Target, a phage protein: MNINNLDNDIKKYKQQVALGEALERLEVNPDFRMLIELNYLGTYALDLVYSRTRDMTPDNEIARKIDAVATFKQYLDEVKDNRATATKSLREAEQTREEFYDED

Starting binder: MIDRIDKGNLETVIALRLDYFSAEETVDRATETLREHFPGISEEELEEFRELVEEIVEFIEEEEEEQ

Every structure and outcome here is a computed prediction, with no binding measurement behind it.

## Design 1: position 34

Does L34→F improve predicted recognition of the target over the template, the best binder so far?

Prediction: No; recognition is essentially unaffected, so the starting binder remains the template. In the binder's second helix, phenylalanine rests against target Y50 as leucine does. Nearby contacts shift, but the ring brings no apparent advantage.

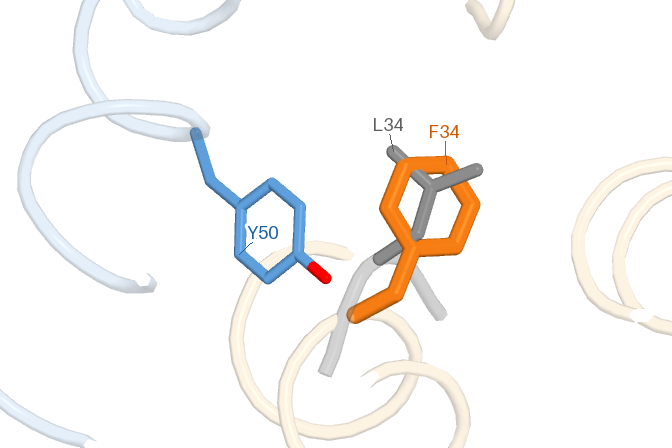
L34→F beside target Y50, with the old side chain gray, the new one orange and target residues blue. In every panel, a dashed line is a polar contact in that particular model; the text follows the consensus of the predictions, so the two can differ.

## Design 2: positions 29 and 34

True or false: R29→K/L34→P would boost the binder's predicted affinity.

Prediction: False; affinity goes down, and no reliable bound arrangement emerges. In the template, binder R29 hydrogen-bonds to target T43. Lysine may not reproduce that bond, and proline may distort the second helix; either could be responsible.

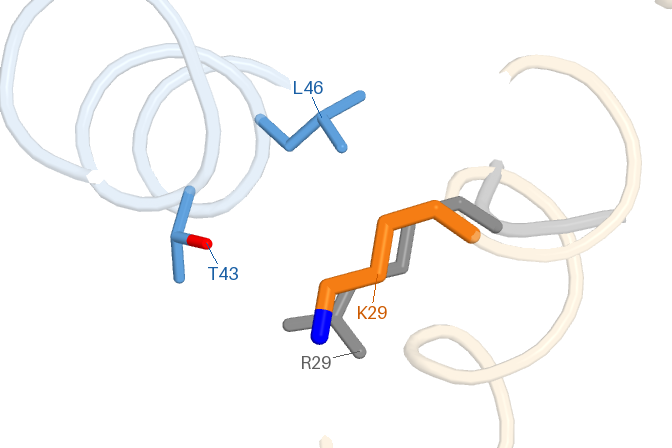
R29→K near target T43 and L46.

## Design 3: position 10

Would the L10→T variant be a stronger or weaker candidate for binding?

Prediction: Much weaker, it seems, with no dependable docking. Binder L10, in the first helix, lies against target V49. Threonine is shorter, more polar and less suited to helices, so it may undermine both packing and local structure.

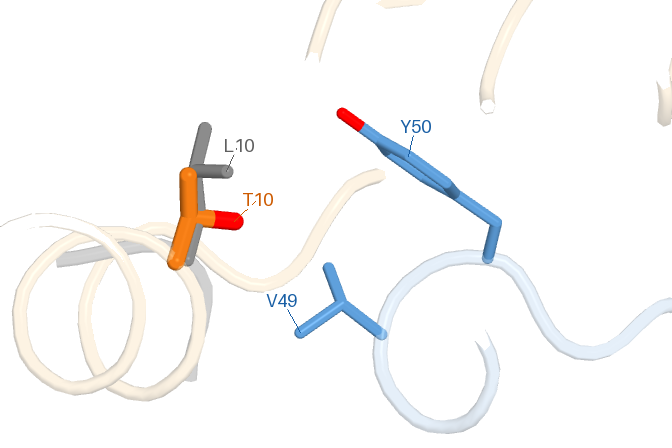
L10→T overlaid on the template's pose, near target V49 and Y50.

## Design 4: positions 21 and 33

Does F21→N/T33→I confer improved recognition in the model?

Prediction: No; recognition barely changes, and neither swap is kept. Asparagine in the binder's loop gives up phenylalanine's contact with target L38. Isoleucine in the second helix retains target L46 and Y50 and adds T43. A loss and a gain may be cancelling.

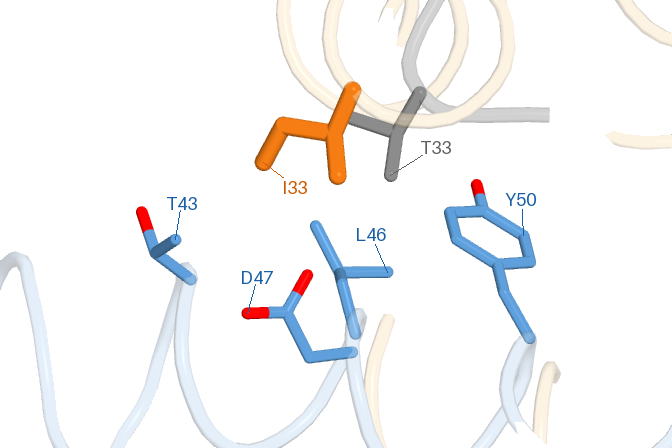
T33→I among target T43, L46, D47 and Y50.

## Design 5: positions 34 and 49

True or false: L34→Q/F49→P would raise the computed affinity.

Prediction: False; affinity stays about level, and the template stands. Glutamine still leans on target Y50, while proline in the third helix loses phenylalanine's contact with it. Binder F38 now reaches target T53, which may compensate.

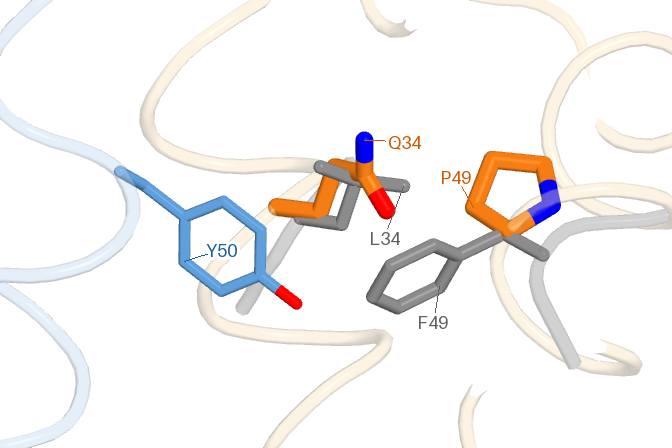
L34→Q/F49→P around target Y50.

## Design 6: positions 9 and 29

Would N9→I/R29→L make a stronger or weaker candidate?

Prediction: Weaker, it seems, and its placement is uncertain. In the template, binder N9 touches target I66 and binder R29 bonds to target T43. Leucine's side chain cannot hydrogen-bond, a plausible cost, though the two hydrophobic swaps cannot be judged separately.

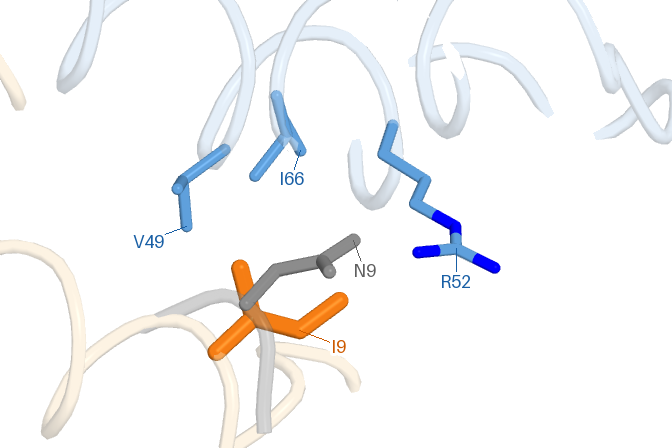
N9→I near target V49, R52 and I66.

## Design 7: positions 10 and 34

Does L10→F/L34→M improve modelled recognition?

Prediction: No, recognition worsens, with no trustworthy docking. The original leucines meet target V49 and Y50, respectively. Since position 34 has accepted phenylalanine and glutamine, suspicion falls on the bulky ring at position 10.

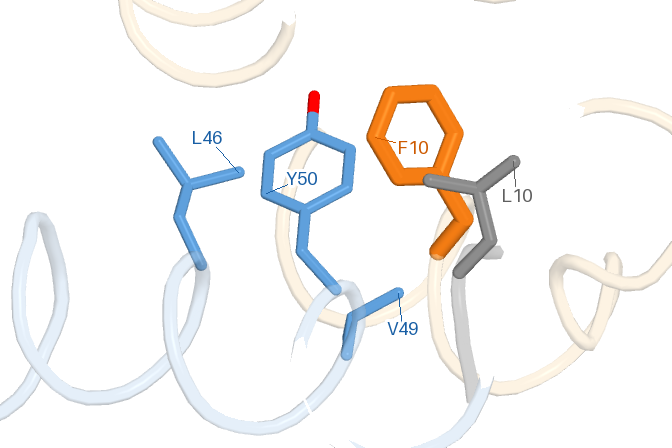
L10→F near target L46, V49 and Y50.

## Design 8: positions 5 and 10

True or false: I5→V/L10→V would boost predicted affinity.

Prediction: False; affinity falls, and the binding geometry is unresolved. In the template, loop residue I5 touches target Y50, and L10 touches target V49. Both swaps stay hydrophobic but shorten the side chain, perhaps leaving gaps.

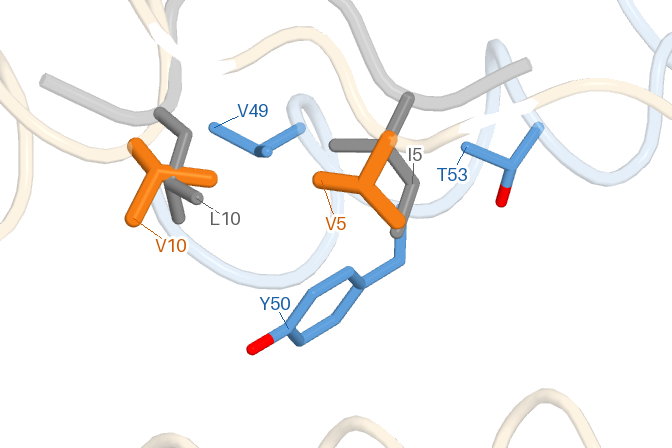
I5→V/L10→V near target V49, Y50 and T53.

## Design 9: positions 4 and 5

Would R4→E/I5→N be a stronger or weaker candidate for binding?

Prediction: Weaker, it seems, with no convincing fit. Binder R4 only grazes target R54 and D55, whereas I5 sits against target Y50. Putting a polar amide beside that ring may matter more than the charge reversal.

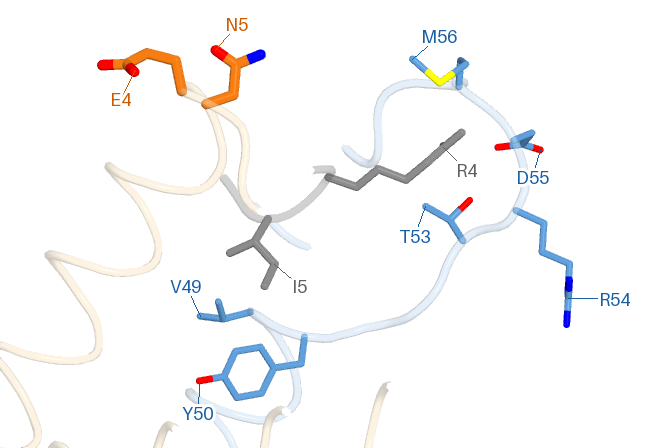
R4→E/I5→N overlaid on the template's pose, near target V49, Y50, T53 and R54.

## Design 10: positions 5 and 10

Does I5→V/L10→H confer better predicted recognition?

Prediction: No, recognition worsens sharply, and the binder cannot be placed reliably. Design 8 shares I5→V and suffers less, so histidine appears less suitable than valine at position 10. Its polar ring may poorly replace leucine beside target V49.

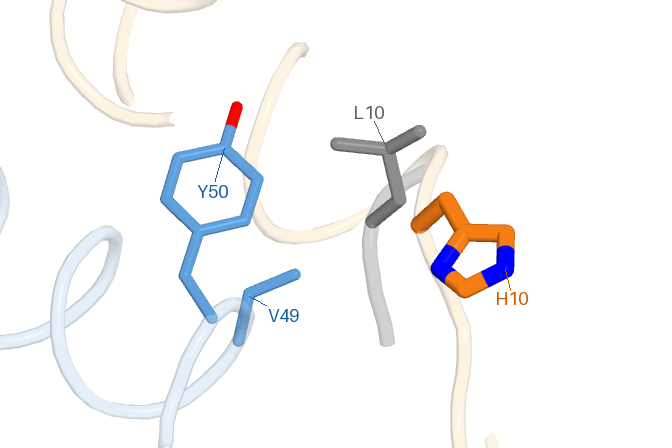
L10→H overlaid on the template's pose, near target V49 and Y50.

## Design 11: positions 20 and 30

True or false: Y20→W/A30→W would increase modelled affinity.

Prediction: False; affinity drops steeply, and no credible complex forms. In the template, Y20 nestles against target E37, L41 and K73, while A30 sits close enough to target Y50 for a backbone hydrogen bond. Tryptophan could crowd either site.

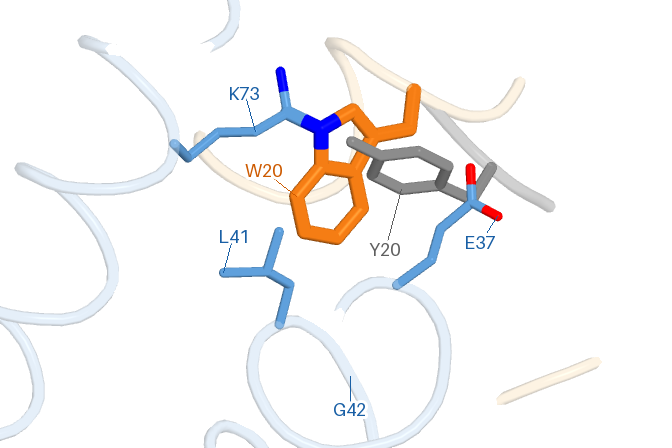
Y20→W near target E37, L41, G42 and K73.

## Design 12: position 33

Would T33→I alone make a stronger or weaker candidate?

Prediction: Stronger, it seems, and this becomes the template. Isoleucine keeps target L46 and Y50 and adds T43, while binder A30 gains contact with L46. Replacing a hydroxyl with hydrocarbon probably suits this largely nonpolar patch. In hindsight, F21→N likely offset the benefit in design 4.

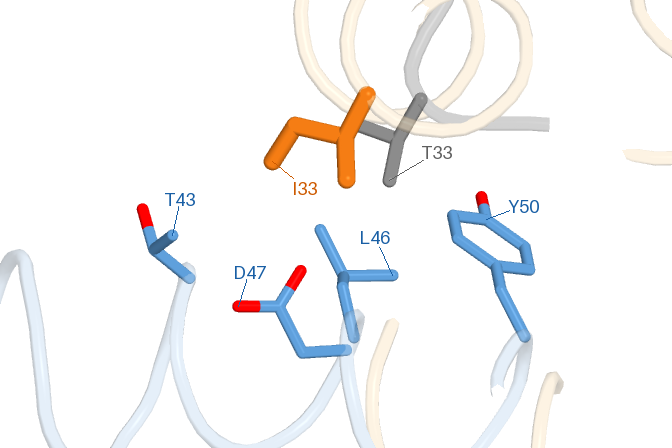
T33→I among target T43, L46, D47 and Y50.

## Design 13: position 49

Does F49→K improve predicted recognition?

Prediction: No, recognition worsens. Lysine loses phenylalanine's contact with target Y50. Proline loses it too in design 5, without an overall penalty, so the missing contact is an incomplete explanation. The added charge, or the absence of L34→Q, may matter.

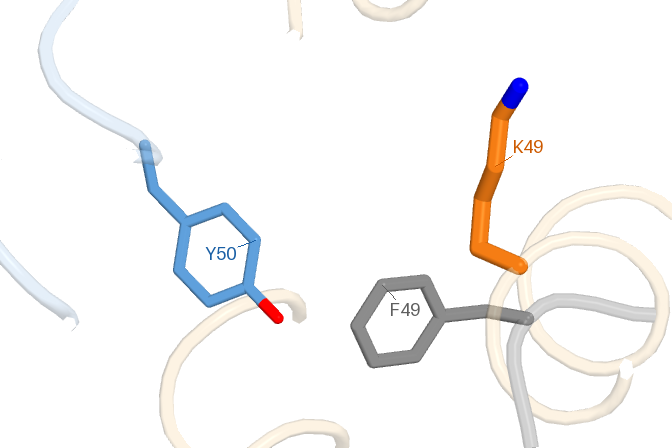
F49→K near target Y50.

## Design 14: positions 16 and 19

True or false: L16→D/D19→K would boost computed affinity.

Prediction: False; affinity plunges, leaving the docking uncertain. Both original first-helix residues touch target K73, and D19 forms a salt bridge with it despite lying near target D77. The swaps remove a hydrophobic side chain and reverse the bridging charge; either could hurt.

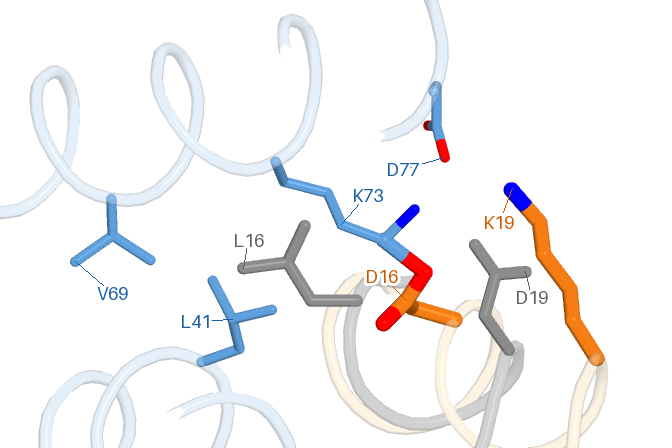
L16→D/D19→K near target L41, V69, K73 and D77.

## Design 15: positions 20 and 37

Would Y20→R/H37→Y be a stronger or weaker candidate?

Prediction: Far weaker, it seems, with no settled placement. Arginine would bring positive charge where Y20 lies against target L41 and K73. Tyrosine may be too large to preserve binder H37's hydrogen bond to target D47. Their separate effects are unknown.

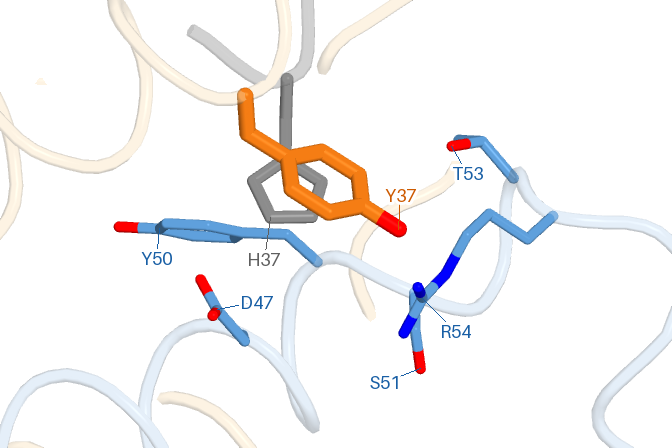
H37→Y near target D47, Y50, S51 and R54.

## Design 16: positions 9 and 17

Does N9→D/R17→M confer improved recognition in the model?

Prediction: Yes, recognition improves greatly, and both first-helix swaps join the template. Aspartate keeps target I66, adds V49 and forms a salt bridge with R52. Methionine covers target G42 and L46, where arginine reached only G42. Charge pairing and nonpolar packing may both contribute. Binder L10 loses contact with target V49, so that contact alone may not explain its earlier sensitivity.

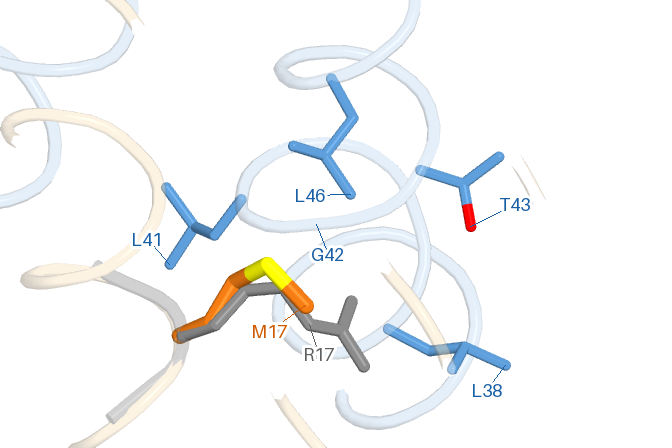
R17→M near target L38, L41, G42, T43 and L46.

## Design 17: positions 16 and 37

True or false: L16→I/H37→N would raise predicted affinity.

Prediction: True, affinity goes up, and the template takes both swaps. Isoleucine adds target L41 to leucine's contact with K73. Where histidine rested on target Y50 and S51, asparagine keeps Y50 and hydrogen-bonds to D47 and R54, as its amide can both donate and accept. Binder F38 also settles against target T53 and R54. Either swap could drive the gain.

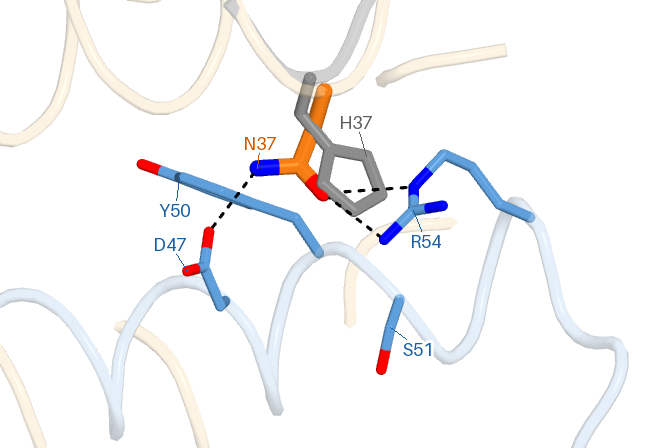
H37→N among target D47, Y50, S51 and R54.

## Design 18: positions 34 and 35

Would L34→F/R35→K make a stronger or weaker candidate?

Prediction: Neither; it seems equivalent, and the template is unchanged. Phenylalanine again takes over leucine's contact with target Y50. Neighboring binder position 35 makes no lasting target contact with either positive side chain.

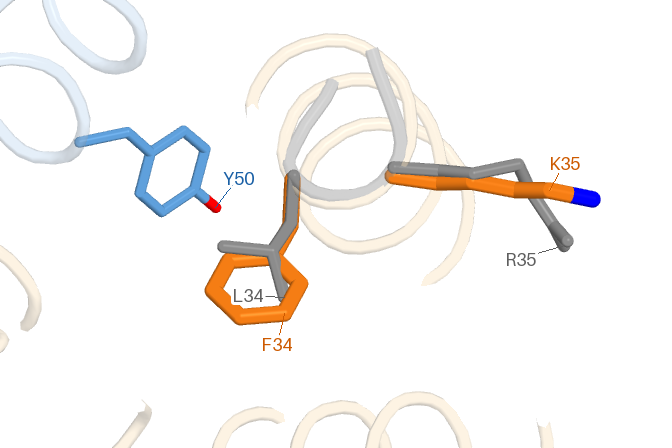
L34→F/R35→K near target Y50.

## Design 19: positions 2 and 4

Does I2→V/R4→E improve predicted recognition?

Prediction: No; recognition is about the same, and neither swap is kept. In the binder's opening loop, position 2 makes no steady contact and position 4 only brushes target T53, before and after. This tolerance points toward I5→N as the liability in design 9, although the template has since changed.

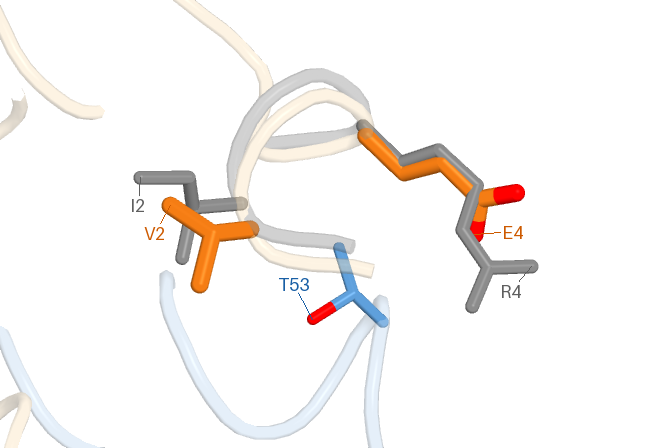
I2→V/R4→E near target T53.

## What this target wants

Design 17 is the overall best, carrying N9→D/L16→I/R17→M/T33→I/H37→N. It is predicted to bind far better than the starting binder, with a confidently modelled interface.

Final binder: MIDRIDKGDLETVIAIMLDYFSAEETVDRATEILRENFPGISEEELEEFRELVEEIVEFIEEEEEEQ

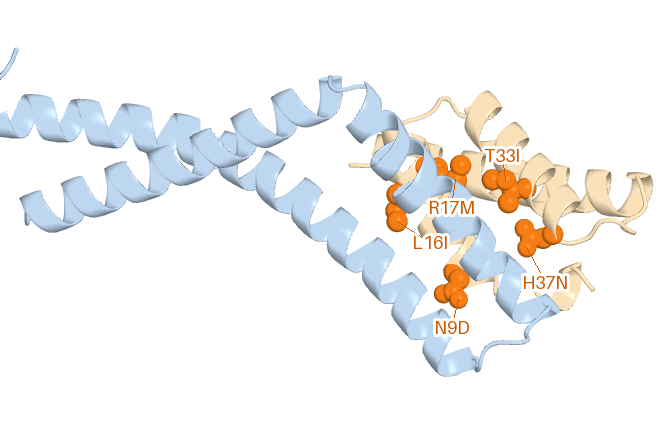
The final complex, with the target pale blue, the binder pale orange and changed side chains as orange spheres.

The predictions favor nonpolar packing along the target's helical face. Binder V13, M17 and I33 cover target L46; I5, I33, L34 and F49 surround target Y50; and I16, Y20 and F21 occupy the patch around target L38, L41 and K73. Isoleucine at 33 is the only improvement isolated by a single swap.

They also favor matched polar partners: binder D9 with target R52, D19 with K73, R29 with T43, and N37 with D47 and R54.

Binder positions 2, 4, 34 and 35 appear to allow some variation. The predictions favor keeping leucine at 10 and avoiding lysine at 49. Less certainly, because the swaps came in pairs, they discourage shrinking I5, replacing Y20 or R29, placing tryptophan at 30 or proline at 34, and disturbing the hydrophobic and acidic pair that meets target K73.